Nanobody recognition of a bacterial DUF7124 domain-containing protein

A loop phenylalanine is the landmark of this site on a bacterial DUF7124 domain-containing protein. Its ring belongs to a hydrophobic patch, while an arginine on a helix offers a charged point of attachment.

Target sequence: MANDDEEERLLAHLISFDIDGTMEFGDPPGGVTVEMVKRAQELGFLIGSCSDRFPSAQRTMWEAHGVRYDFVAAKHMLPDIRSRFEADRYVHIGDRDIDQQLAEQAGFEFFWDHEGVSEPWLAWLEAHADQ

Starting nanobody sequence: QVQLVESGGGLVQAGGSLRLSCAASGFTVSSYNMAWYRQAPGKQRELVAAIYVTGIKAYADFVKGRFTISRGNAKNTVYLQMNSLSVEDTAVYYCATSQDLLDPDAVDYWGQGTQVTVSS

Structure prediction before any mutation:
Amino acid sequence: MANDDEEERLLAHLISFDIDGTMEFGDPPGGVTVEMVKRAQELGFLIGSCSDRFPSAQRTMWEAHGVRYDFVAAKHMLPDIRSRFEADRYVHIGDRDIDQQLAEQAGFEFFWDHEGVSEPWLAWLEAHADQ
Amino acid sequence: QVQLVESGGGLVQAGGSLRLSCAASGFTVSSYNMAWYRQAPGKQRELVAAIYVTGIKAYADFVKGRFTISRGNAKNTVYLQMNSLSVEDTAVYYCATSQDLLDPDAVDYWGQGTQVTVSS
Repeated sequence: MANDDEEERLLAHLISFDIDGTMEFGDPPGGVTVEMVKRAQELGFLIGSCSDRFPSAQRTMWEAHGVRYDFVAAKHMLPDIRSRFEADRYVHIGDRDIDQQLAEQAGFEFFWDHEGVSEPWLAWLEAHADQ
Repeated sequence: QVQLVESGGGLVQAGGSLRLSCAASGFTVSSYNMAWYRQAPGKQRELVAAIYVTGIKAYADFVKGRFTISRGNAKNTVYLQMNSLSVEDTAVYYCATSQDLLDPDAVDYWGQGTQVTVSS
């Protein structure tokens, strides 16, 4: 059994979600469900959003769906999130080529919100959970 | 019932160090995202450092490398170790807890603050 600080840090991965086109509650809706986000939190991932919506709108949408988010930011702030947080890995989930471009330029790994009948980032999430 | 009490501020010469403490009551610090903010005269409050429930730390660009946030779970206290201080670090420092620590307007609870004054 790890001590309190080390056990909390062992799951120090950060996931940024786009909202529109990515989250089920976005407009348009995407493939990432609230249940998937809550699963990521159970596995110890720090989660939030980087979206074109104003930060206040992002907070309202998370709160309306009962999600305990850790951050919200404008999409152009992905480099700031990358530099500000001391995490082991940085992931952005999105639905457009611009999401991928911005994420990779900022030093994030990128996953699409959907791929056919399975979602590659969900399989990655389960494979990289530290238990 | 939630209280955040900062201490450890004071007068220090440039290049010196201080360690701030934020003693929490009414909740367990390891279960909430915690932060230090500061406010200099005539400026808005700005994030200095944060420590998340996961143990991930975040720092503002201006303090990166000089300050370290940590938490002492046995004493239910959050610390800010401040090294290589300059006159630009003179401010009131506030302990805070919130879900979204990047936005001061979203802070749920503030402490009363502790003054740090750096002389040249």

Every structure and effect described here is a computed prediction, and none has been tested by experiment. Residues are numbered sequentially along each chain, not by an antibody scheme.

In the starting model, the binder's CDR2 loop covers target A12, L46 and F85, and pairs backbone to backbone with target R84 and E86. CDR1 hydrogen-bonds to target D70, and CDR3 reaches target R59 and Y69. Each mutant is built from, and compared with, the best design so far, initially this starting nanobody.

According to the prediction, T54H/D100M makes the binder far worse at holding the target. Binder T54 originally rests against target L46, while binder D100 forms a salt bridge with target R59 and lies against Y69. The mutant has no reliable modelled placement, so its contacts are unknown. Methionine cannot replace the charge, and histidine may be too bulky.

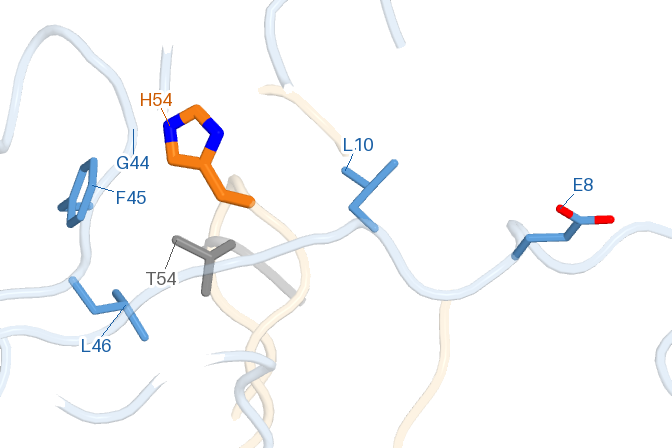
T54H near target G44, F45 and L46, with the old side chain gray, the new one orange and target residues blue. These views use one predicted model apiece and draw its polar contacts as dashes; the discussion ignores those that don't recur across predictions.

Incorporating Y52F/Y59A is expected to reduce affinity sharply. Binder Y52 lies against target L46, D70 and F85, and binder Y59 leans on target E86 while its backbone bonds to R84. No clear binding geometry remains. Losing the hydroxyl at 52, the ring at 59, or both could be responsible.

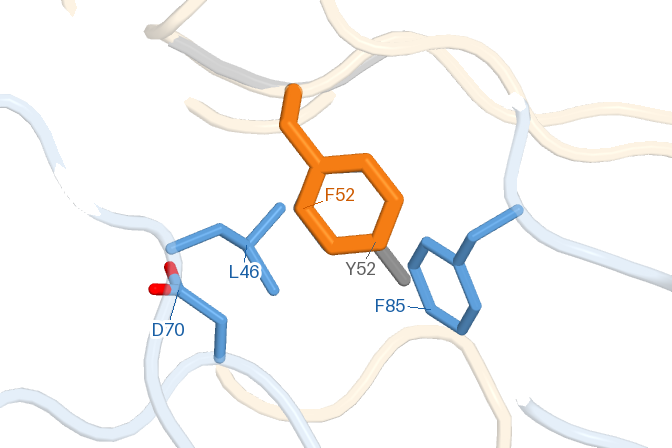
Y52F, overlaid on the earlier pose, beside target L46, D70 and F85.

With N33Q/D103N on the binder, predicted binding falls far below that of the best design so far. Binder N33 normally hydrogen-bonds to target D70, and binder D103 pairs with target R59. The new contacts are uncertain, but glutamine may overreach the hydrogen bond, and asparagine lacks the charge for a salt bridge.

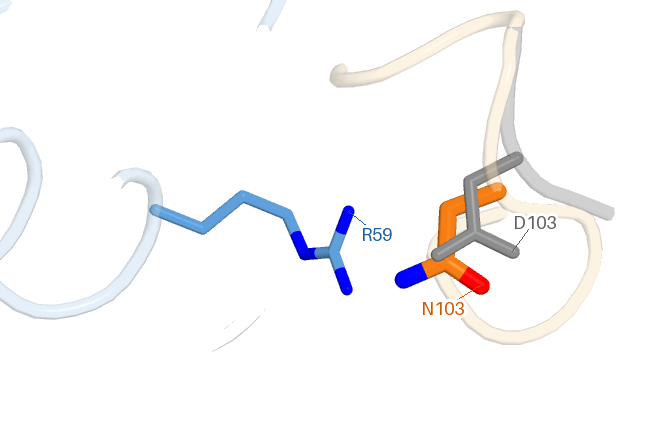
D103N, overlaid on the earlier pose, beside target R59.

Carrying S30N/D100G, the binder forms a much weaker predicted interaction. Binder S30, in CDR1, only grazes target E8, so the likelier cause is removal of the carboxylate that binder D100 presents to target R59. Glycine may also loosen CDR3, although the model offers no dependable complex to inspect.

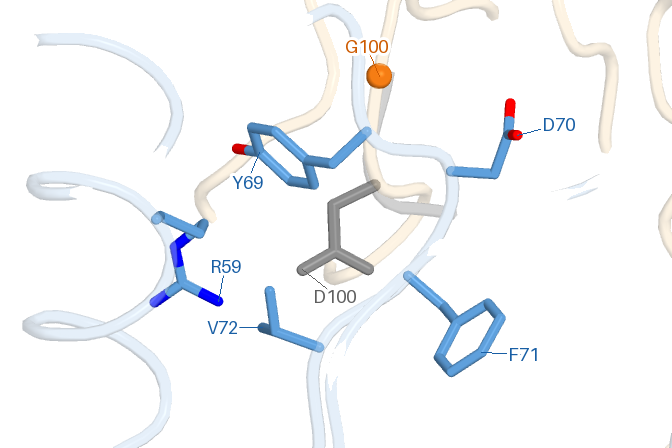
D100G, overlaid on the earlier pose, near target R59, Y69 and F71.

The prediction is that Y52M/T54K leaves the binder much less able to hold the target. Both original side chains touch target L46, and the mutant finds no settled position. Trading a flat ring and a compact branch for flexible chains, one of them charged, plausibly spoils the fit to this hydrophobic surface.

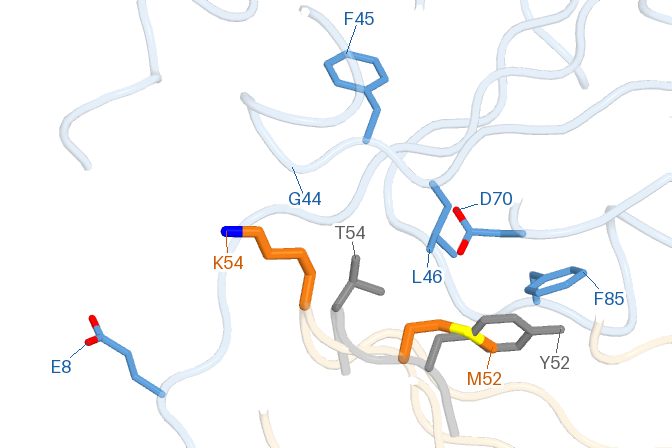
Y52M/T54K near target L46, D70 and F85.

Introducing I56R/D103L greatly reduces computed affinity. Binder I56 sits among target A12, L46 and F85, whereas binder D103 faces target R59. The changes put charge where the target is nonpolar and hydrocarbon where it is charged, which may explain why no convincing complex emerges.

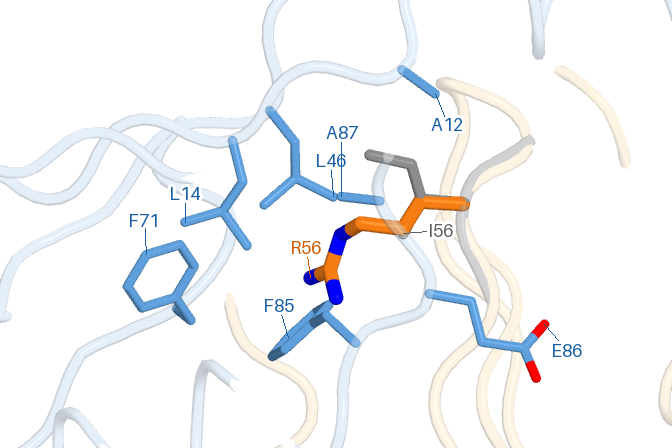
I56R, overlaid on the earlier pose, near target A12, L46 and F85.

With A58D/Q99Y, modelled binding drops steeply. Binder A58 touches target F85, and binder Q99 lies along target Y69 and hydrogen-bonds to its backbone. The mutant's arrangement is unresolved. A carboxylate against the F85 ring is probably costly, and tyrosine may fit poorly at 99.

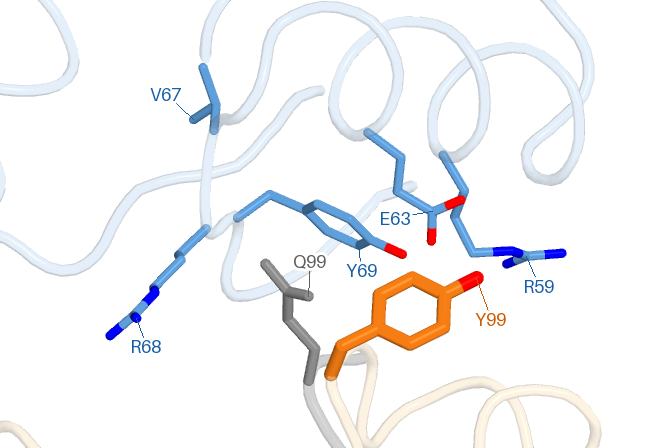
Q99Y, overlaid on the earlier pose, near target R59, E63 and Y69.

Carrying N33H/I56Y, the binder is predicted to interact far more weakly. Rings replace both the amide that bonds to target D70 and the aliphatic chain that meets target A12, L46 and F85. Crowding is a reasonable guess, though there is no trustworthy geometry to confirm it.

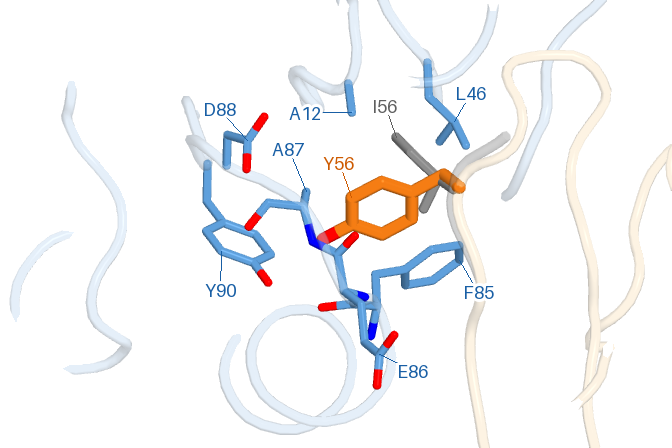
I56Y, overlaid on the earlier pose, near target A12, L46, F85 and E86.

According to the model, Q99M/D100Y makes the binder much poorer at holding the target. The original pair touches target Y69, with binder D100 also bridging to target R59. Where the replacements lie is unclear, but losing the negative charge at 100 is again a plausible cause.

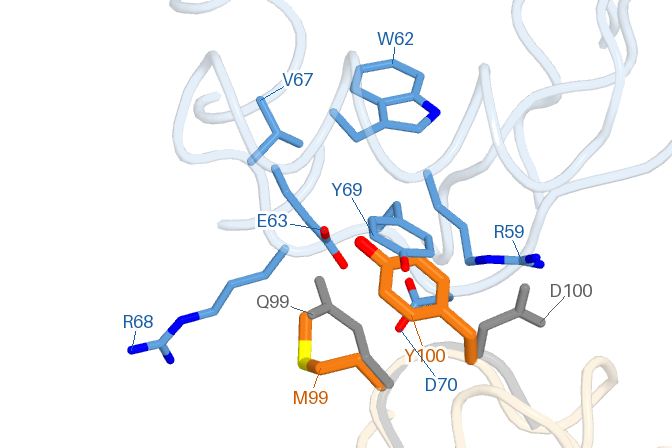
Q99M/D100Y, overlaid on the earlier pose, near target R59, E63 and Y69.

Incorporating T54V/G55K is predicted to boost affinity. Binder V54 keeps the contact with target L46 and adds G44. Valine has threonine's shape with a methyl in place of the hydroxyl, which probably suits this nonpolar spot. Binder G55 skims target E8 and R9, whereas K55 brushes target E6 and may add some electrostatic attraction. The contributions cannot be separated, and both changes are carried forward.

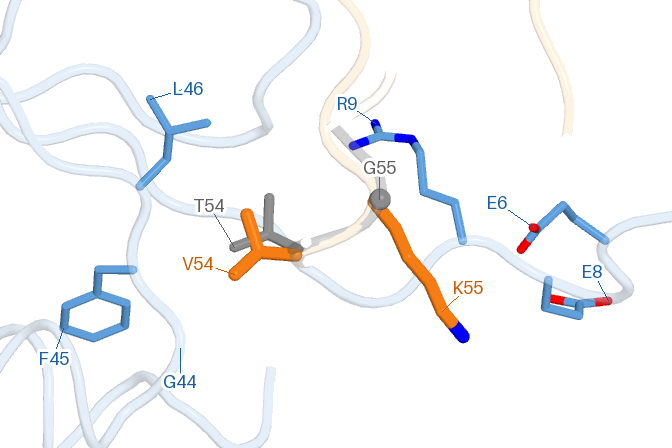
T54V/G55K near target E6, E8, G44 and L46.

With Y52L/Y59P added, predicted binding is far below that of the new best design so far. No definite placement is found. Leucine may not span target L46, D70 and F85 as tyrosine does, and proline, which lacks an amide hydrogen, may disrupt the backbone pairing with target R84.

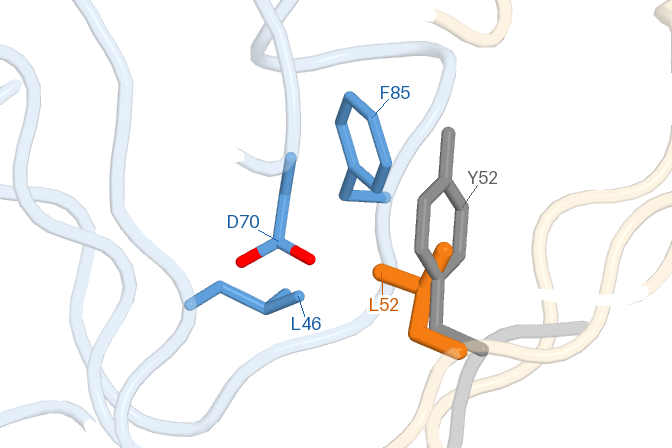
Y52L beside target L46, D70 and F85.

Carrying V54S/K55G, the binder forms a far weaker modelled interaction. It gives up the valine against target G44 and L46 and the lysine near target E6, and no longer settles on the site. Because this mutant differs from the starting nanobody only by serine for threonine at 54, the branching methyl group there appears important.

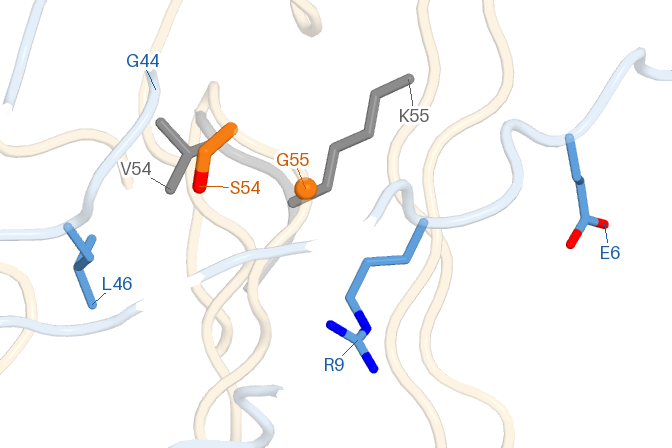
V54S/K55G near target E6, G44 and L46.

By prediction, I56L/D103E greatly loosens the binder's hold. Both changes preserve chemical character, yet the complex becomes ill-defined. This suggests that shape matters too, whether in the branching against target A12, L46 and F85 or in the reach of the acid toward target R59.

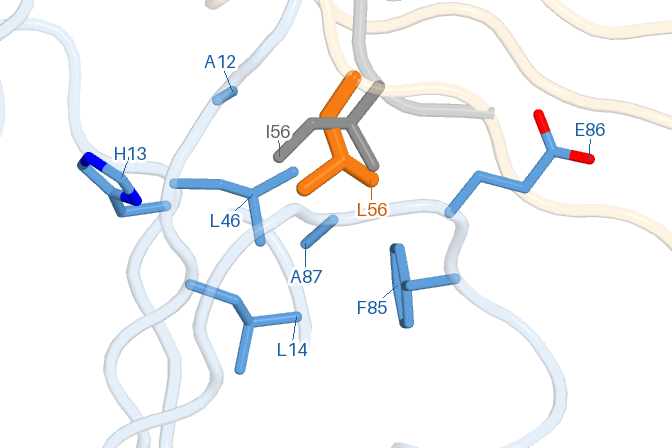
I56L near target A12, L46 and F85.

Introducing Q99I/D100N is expected to cut affinity severely. Isoleucine's side chain cannot hydrogen-bond to target Y69, and asparagine keeps aspartate's size without its charge. The new contacts cannot be assigned, but the result is consistent with target R59 favoring an acid at binder position 100.

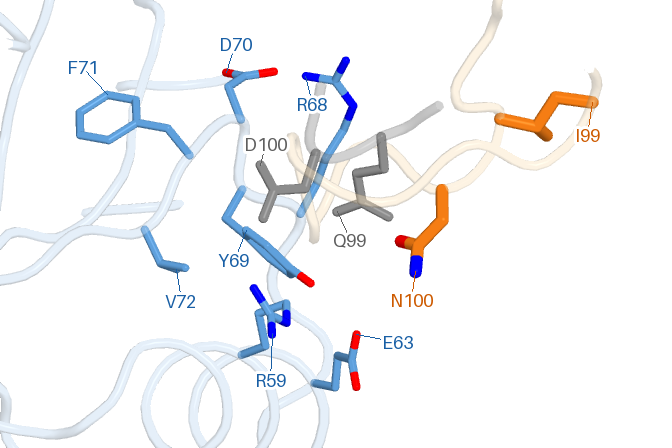
Q99I/D100N, overlaid on the earlier pose, near target R59, E63 and Y69.

With Y52G/K57R on the binder, computed binding is sharply down. Binder K57 bonds to target E86 through its backbone, which arginine could also do. Stripping away the ring that covers target L46, D70 and F85 therefore seems the greater loss, though the mutant's position is undetermined.

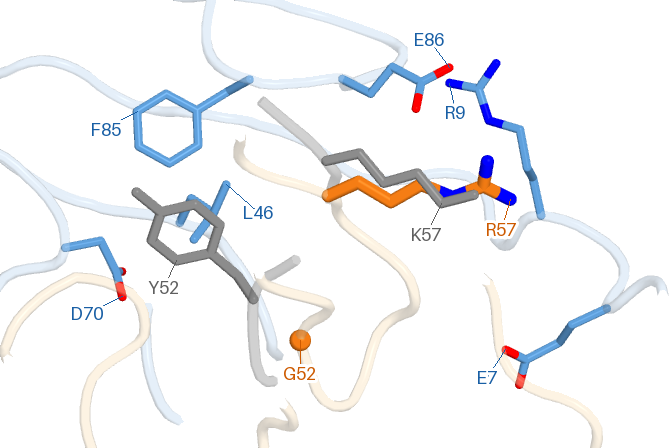
Y52G/K57R near target L46, D70, F85 and E86.

Carrying V54L/A58L, the binder has a much weaker predicted interaction than the best design so far. Binder V54 fits against target G44 and L46, and binder A58 against target F85. Enlarging both yields no credible arrangement, suggesting that at least one position has little room to spare.

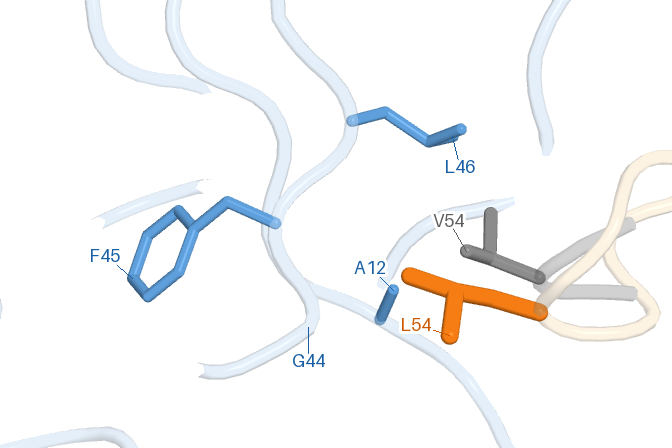
V54L near target A12, G44, F45 and L46.

According to the prediction, S98G/Q99H makes the binder far better at holding the target. Neither serine nor glycine at 98 makes a lasting target contact. Binder H99 gives up glutamine's hydrogen bond and only lightly meets target R59, E63 and Y69, while binder A106 newly rests against R59. These contacts do not readily explain so large a gain, though glycine may let CDR3 resettle around the arginine. Both changes are kept.

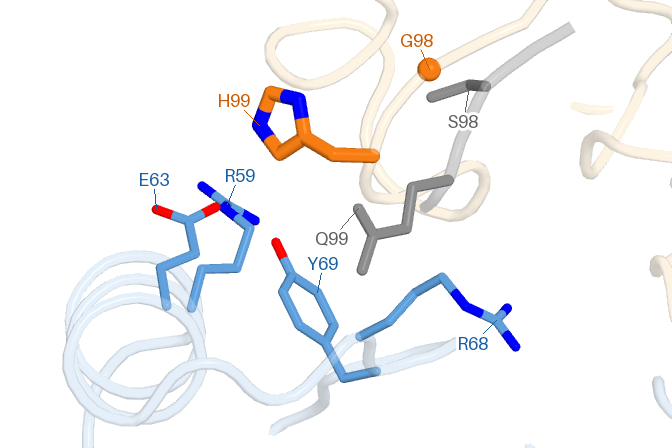
S98G/Q99H near target R59, E63, R68 and Y69.

The best design overall carries T54V/G55K/S98G/Q99H. It is predicted to bind far better than the starting nanobody, with a confidently modelled interface.

Final sequence: QVQLVESGGGLVQAGGSLRLSCAASGFTVSSYNMAWYRQAPGKQRELVAAIYVVKIKAYADFVKGRFTISRGNAKNTVYLQMNSLSVEDTAVYYCATGHDLLDPDAVDYWGQGTQVTVSS

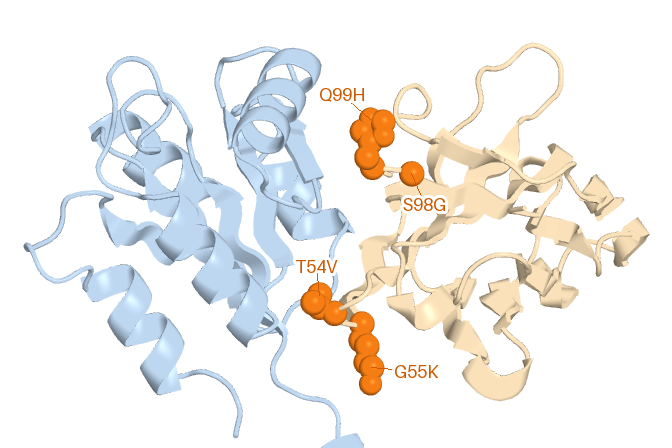
The final complex, with the target pale blue, the binder pale orange and side chains that differ from the start as orange spheres.

The predictions favor a binder that fits closely over target L46 and F85. In CDR2 that means tyrosine at 52, a small beta-branched residue at 54 (best as valine alongside K55), isoleucine at 56 and alanine at 58, with L102 joining from CDR3. Around this patch, they favor N33 facing target D70 and undisturbed backbone pairing from binder 57 and 59 to target E86 and R84. Target R59 appears best served by aspartates at 100 and 103, in a loop carrying G98 and H99 together. Since the changes come in pairs, most single-position preferences remain inferences. On that basis, avoid neutralizing the aspartates, removing the ring at 52, shrinking 54 to serine, or adding bulk or charge at 54, 56 and 58.